The target is a glutaredoxin family protein from Virgibacillus.

Target sequence: MNERNVIVYVSDDCSQCDKLLAHLNTLNVNFQTKNVSENHEYMEQLQEKGVFGTPVTFVDDQMVLGLQKNKINRILSAGNQGSTFFSSEYGSY

Starting minibinder sequence: NEEVLSSSIKFKKLAKKLYKELKELLKEYGLDGFFLEVEYIKNAFEFRLYDSDHRLYVVIEVDEDEDPEEVREDIIEFLKEVFKNFAEYIKKNN

Co-folded model of the target and the binder:
Amino acid sequence: MNERNVIVYVSDDCSQCDKLLAHLNTLNVNFQTKNVSENHEYMEQLQEKGVFGTPVTFVDDQMVLGLQKNKINRILSAGNQGSTFFSSEYGSY
Amino acid sequence: NEEVLSSSIKFKKLAKKLYKELKELLKEYGLDGFFLEVEYIKNAFEFRLYDSDHRLYVVIEVDEDEDPEEVREDIIEFLKEVFKNFAEYIKKNN
């Protein structure tokens, strides 16, 4: 049914992370978690992309910041209609 | 058309409320020297936080039928973590 690659970056003591993972479980979506509190390399990966908060969900190459349940539902329902919008950026002048 | 206008109004009002709340939150994380911009455009909130050396840009999409108070709570909770980590990142890398 669902052949999407779903990865969720999470951290310890993260209420929104818990809510997001619960949401994915109600959808019967297979996903991997990457806990930035347990592995600093995961935090570095996020910060290289300009992301400073969790949860962050990747559905294939589409990034969803925070607890955006409806956006996740739309991406999963629409199939792979590829939007590569990055919703967070960090830059130095 | 009236429904679209009503949704835009409630979230534009929320953007003004968020600006005030987030300005206070920036003080908590030592970021009160940054400029903050909060806008609601095209069904999304756009948050910009910047000074002469750094900038941070966050976009949160919001469906027109979502409850403004729930949206506010979710945004504040997420941006608290963002501000904390951003402040720590700047401190380590300057």

Every structure and effect described here comes from modelling, and none has been checked by experiment.

## Positions 74 and 82

What happens when the binder's second helix takes D to M at position 74 and V to T at position 82? Predicted affinity increases, and this mutant becomes the incumbent. D74 made a backbone hydrogen bond to target Q16, whereas M74 lies along target G66, L67 and Q68. T82 keeps valine's contact with target F52 and adds a hydrogen bond to the backbone of target G53. Binder F78 also reaches target V56. Both nonpolar packing and the new bond may help, but their shares cannot be separated.

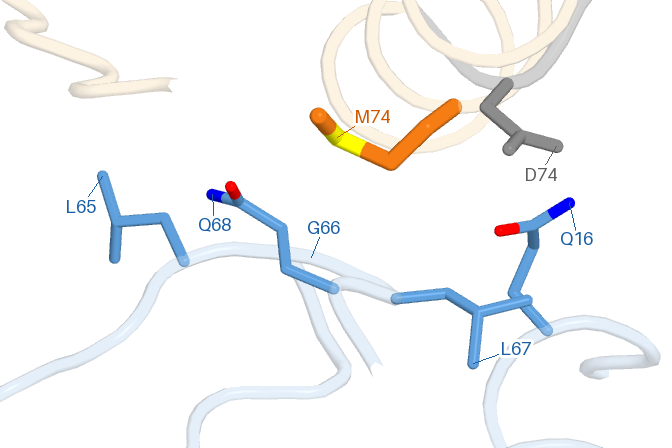
D to M at position 74 beside target Q16 and L65 to Q68, with the old side chain gray, the new one orange and target residues blue. The close-ups each come from a single predicted structure, whose polar contacts are dashed; the discussion ignores those that don't recur across predictions.

## Position 58

How does V to A at position 58, in the third strand, affect the incumbent? The modelled interaction gets much weaker. V58 only grazes target L65, and alanine makes no lasting contact. The binder settles differently, and its L56 leaves target F52. So slight a contact hardly explains the loss; valine, which suits strands better than alanine, may support the binding surface.

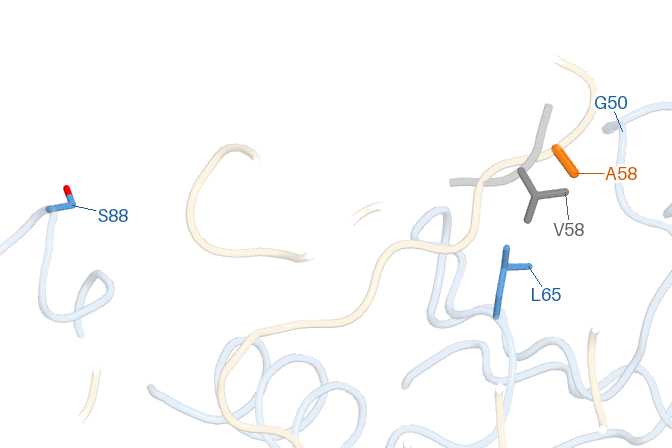
V to A at position 58, with target G50, L65 and S88.

## Positions 62 and 85

What about V to F at position 62, in a loop, with N to L at position 85, in the second helix? The pair is computed to be unfavorable. F62 rests against target Q68, which valine only brushed. L85 still touches target F52, but its hydrocarbon side chain cannot replace asparagine's hydrogen bond to that residue's backbone. That loss may matter, though neither substitution is tried alone.

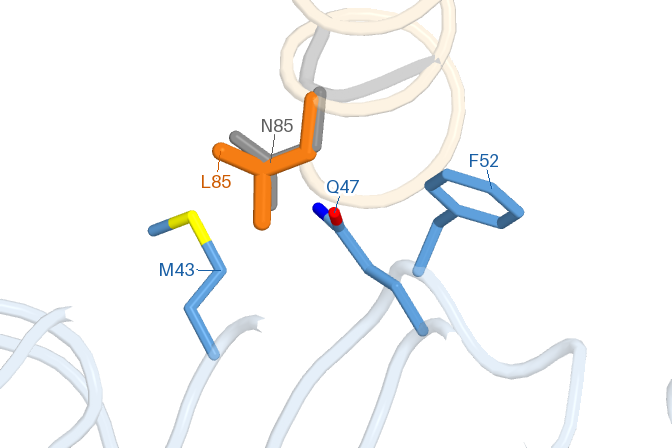
N to L at position 85, with target M43, Q47 and F52.

## Positions 55 and 78

How does the binder respond to R to E at position 55 and F to Y at position 78? It is predicted to bind more weakly. Neither residue at strand position 55 holds a target contact. On the second helix, F78 sits against target G53, T54, V56 and L65; tyrosine trades V56 for G66. Its hydroxyl may fit this largely nonpolar patch poorly, although the charge reversal could also contribute.

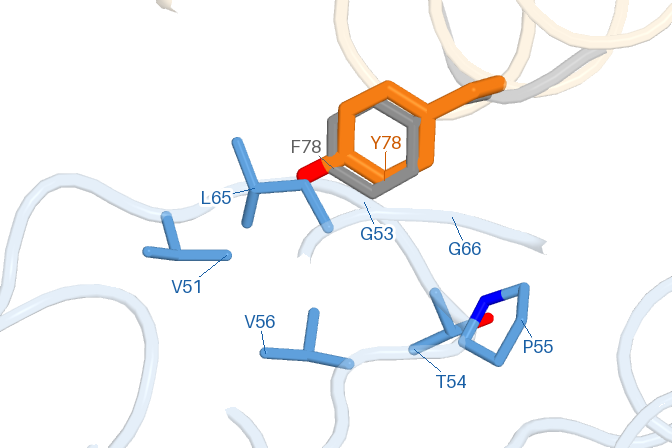
F to Y at position 78, with target V51, G53 to V56, L65 and G66.

## Position 77

What does E to Y at position 77 do on the same helix? Predicted affinity is essentially unchanged, so the incumbent stays. Tyrosine keeps glutamate's contact with target Q16, reaches target C14 and hydrogen-bonds to the backbone of target S15. Meanwhile, binder E81 loses hydrogen bonds to target S11 and the T54 backbone. These changes may cancel, or may simply count for little.

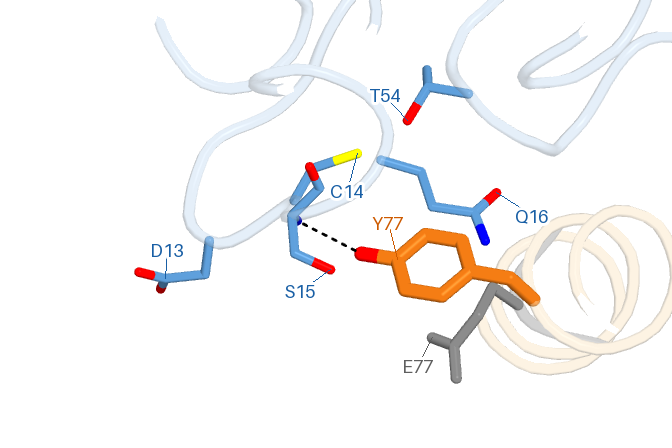
E to Y at position 77, with target D13 to Q16 and T54.

## Position 89

What follows from Y to W at position 89, late in that helix? This substitution is expected to reduce affinity. Tyrosine touches target Q47 and F52, while tryptophan keeps only F52. Farther away, binder I60 leaves target L65, and binder D63 loses its salt bridge to target K71. The larger ring may disturb how the whole binder sits.

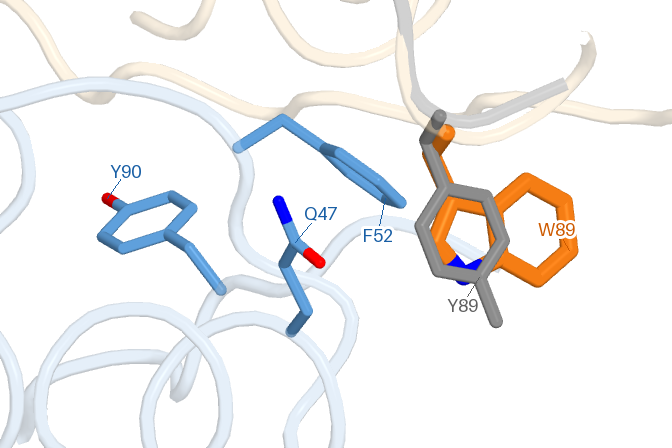
Y to W at position 89, with target Q47, F52 and Y90.

## Positions 74 and 81

Where do M to Q at position 74 and E to L at position 81 leave the design? The modelled interaction stays about as strong, and neither is kept. Polar Q74 merely skims target Q16 and L67, giving up methionine's packing. Helical E81 hydrogen-bonded to target S11 and T54, whereas leucine touches only target C14. Losing so much at no apparent cost suggests that these contacts are dispensable or that something offsets them.

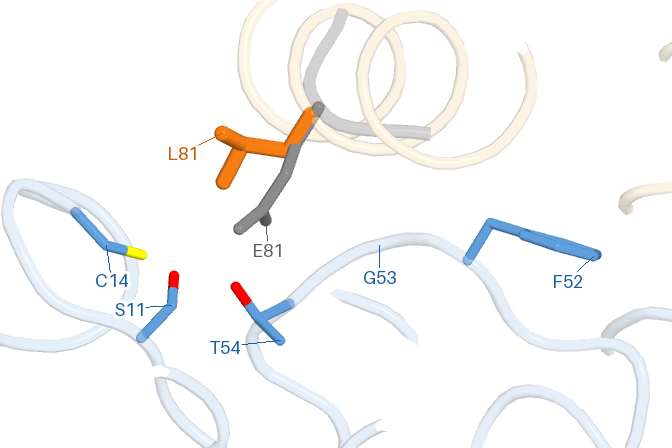
E to L at position 81, with target S11, C14 and F52 to T54.

## Position 60

How does the third strand take I to P at position 60? The substitution is computed to be roughly neutral and is not carried forward. Proline lacks a backbone NH and often disrupts strands, yet here it meets target L65 just as isoleucine does. Preserving that nonpolar contact may be enough.

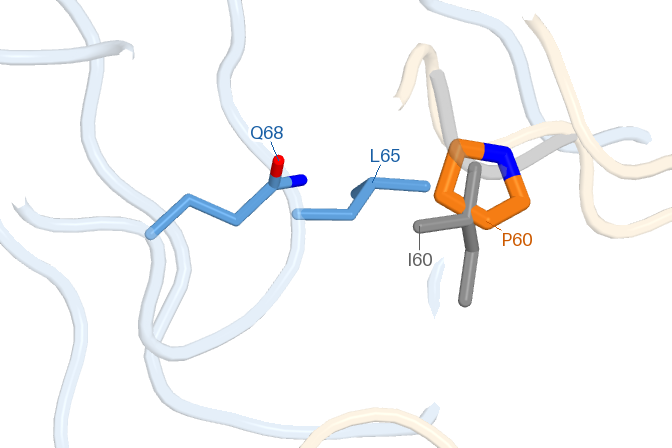
I to P at position 60, with target L65 and Q68.

## Position 81

What is the effect of E to A at position 81? The mutant is predicted to bind more tightly and becomes the new incumbent. Glutamate's hydrogen bonds to target S11 and T54 disappear, and alanine only lightly touches target F52, G53 and T54. The contacts alone do not explain the gain. A carboxylate must shed water to enter an interface, and these bonds may not repay that cost; alanine also favors helices. Leucine might have offered similar relief earlier, masked by the loss of M74.

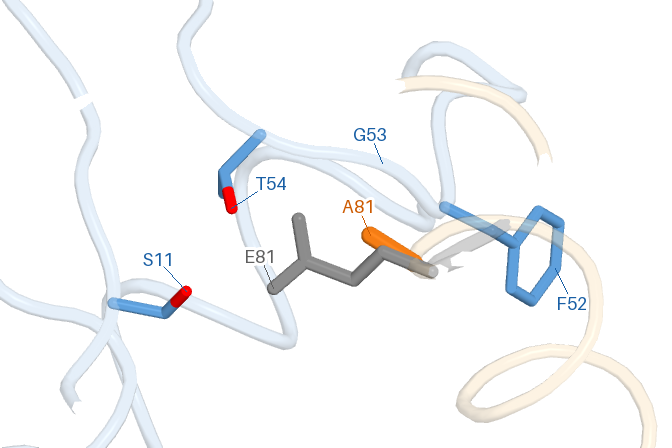
E to A at position 81, with target S11 and F52 to T54.

## Positions 63 and 78

How does this incumbent fare with D to S at position 63 and F to Y at position 78? Predicted affinity decreases. From its loop, D63 forms salt bridges with target K71 and R74; uncharged serine manages only a hydrogen bond to R74. Tyrosine again misses target V56, and the binder moves on the target. Either substitution could be responsible.

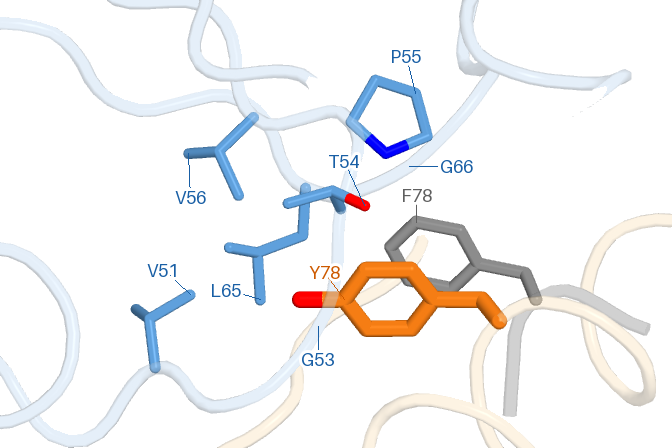
F to Y at position 78, with the old binder overlaid on the new pose, beside target V51, G53 to V56, L65 and G66.

## Position 78, proline

What comes of F to P at position 78? The substitution is computed to be strongly unfavorable. Proline retains target T54, L65 and G66 and picks up Q16, but loses G53 and V56. Binder E61 and D63 also lose their salt bridges to target K71. Proline probably both underfills the site and distorts the helix.

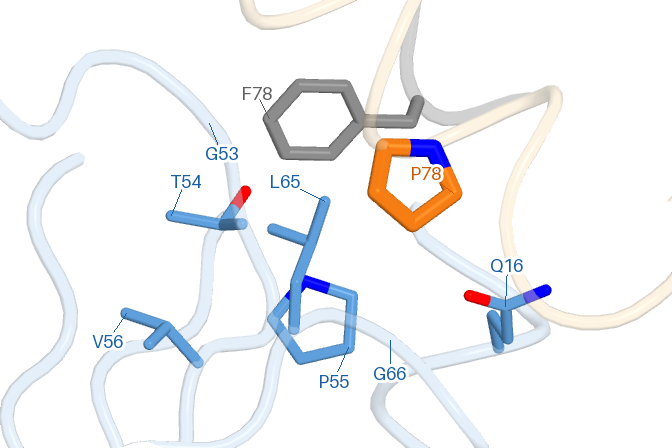
F to P at position 78, with target Q16, G53 to V56, L65 and G66.

## Position 89 again

And what of Y to F at position 89? The mutant is predicted to bind about as well as the incumbent, which remains in place. Phenylalanine keeps the contact with target F52 and adds target Y90. The hydroxyl thus appears dispensable; given tryptophan's result, ring size seems to matter more.

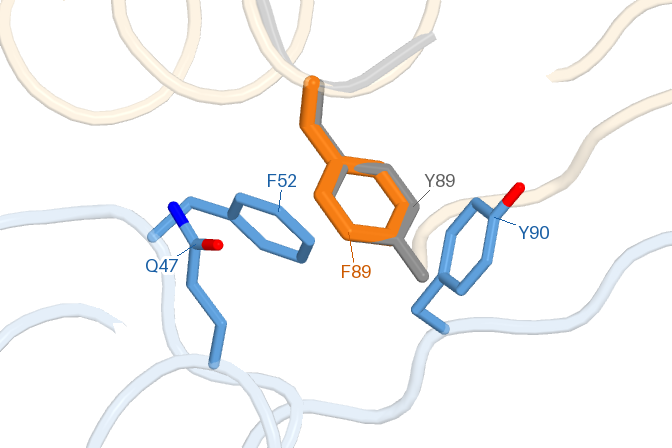
Y to F at position 89, with the old binder overlaid on the new pose, beside target Q47, F52 and Y90.

## Positions 60 and 85

What happens with I to K at position 60 and N to V at position 85? Predicted affinity decreases sharply, and the binder cannot be placed reliably, so its new contacts are unknown. Lysine brings charge where isoleucine met target L65. Valine suits helices poorly and cannot make asparagine's hydrogen bond to the target F52 backbone. Either or both could be the cause.

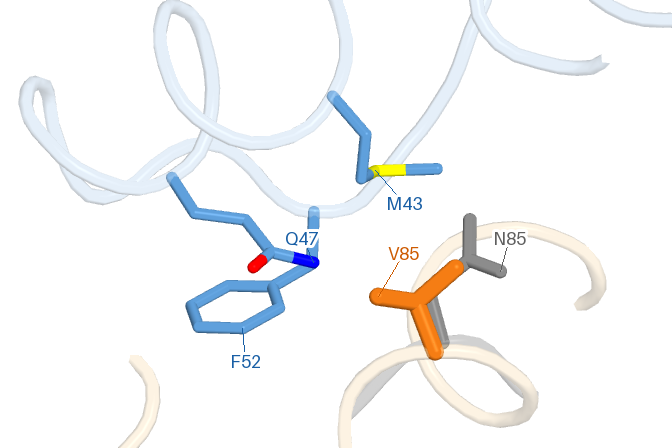
N to V at position 85, with the mutant overlaid on the earlier design's pose, beside target M43, Q47 and F52.

## Position 78, leucine

How does F to L at position 78 compare? The modelled interaction gets weaker. Leucine keeps target G53, T54, L65 and G66 but falls short of V56. Since it is nonpolar and comfortable in helices, the likely shortcoming is its size and shape.

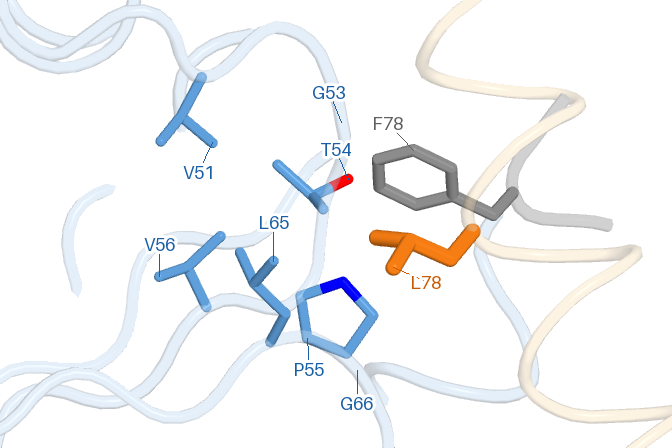
F to L at position 78, with target V51, G53 to V56, L65 and G66.

## Positions 58 and 77

What results from combining V to A at position 58 with E to Y at position 77? The combination is expected to reduce affinity greatly. Y77, like glutamate, touches only target Q16. A58 loses valine's faint contact with target L65, and binder L56 again leaves target F52. On the previous incumbent, alanine alone gave a similar drop and tyrosine alone changed little, which points to position 58.

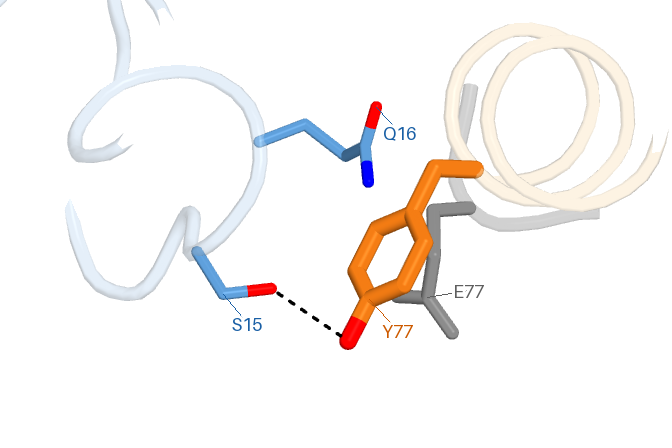
E to Y at position 77, with target S15 and Q16.

## Position 78, tryptophan

What does F to W at position 78 bring? The mutant is predicted to bind more weakly. Tryptophan adds target V51 and a hydrogen bond to the backbone of target P55, but loses V56, as every replacement here does. Phenylalanine's particular fit seems to be worth more than the extra contacts.

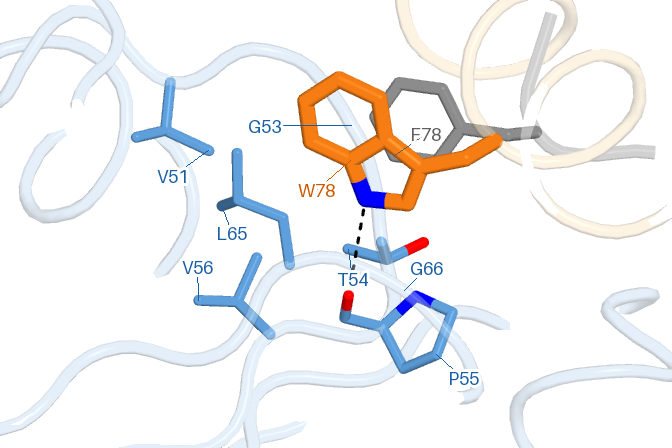
F to W at position 78, with target V51, G53 to V56, L65 and G66.

## What the predictions favor

The best design carries D to M at position 74, E to A at position 81 and V to T at position 82. It is predicted to bind more tightly than the starting design, with a confidently modelled interface.

Final sequence: NEEVLSSSIKFKKLAKKLYKELKELLKEYGLDGFFLEVEYIKNAFEFRLYDSDHRLYVVIEVDEDEDPEEVREMIIEFLKATFKNFAEYIKKNN

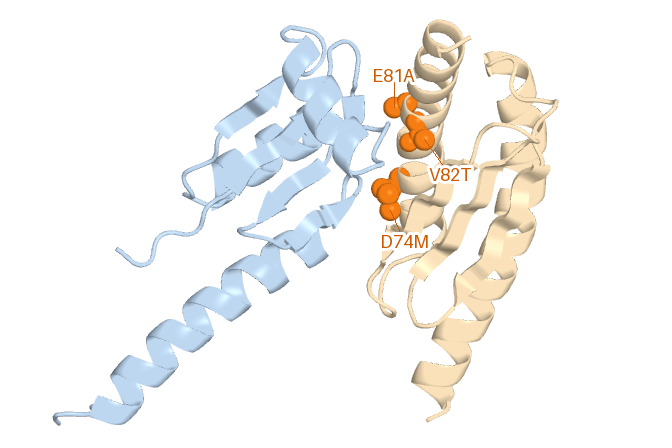
The final complex, with the target pale blue, the binder pale orange and side chains that differ from the start as orange spheres.

The predictions favor phenylalanine at binder position 78, covering target G53, T54, V56, L65 and G66, with M74 alongside. Target F52 is surrounded by binder L56, T82, N85, F86 and Y89. Here, threonine and asparagine both pack and hydrogen-bond to the target backbone, and position 89 accepts tyrosine or phenylalanine. Alanine is preferred to glutamate at binder position 81, while valine at 58 and a nonpolar residue at 60 suit the strand near target L65. The binder's acidic E61 and D63 complement the target's basic K71 and R74.

The predictions argue against replacing binder F78, shrinking V58 or placing tryptophan at 89. Less certainly, because these substitutions come only in pairs, they discourage lysine at 60, loss of the charge at 63 and purely nonpolar side chains at 85.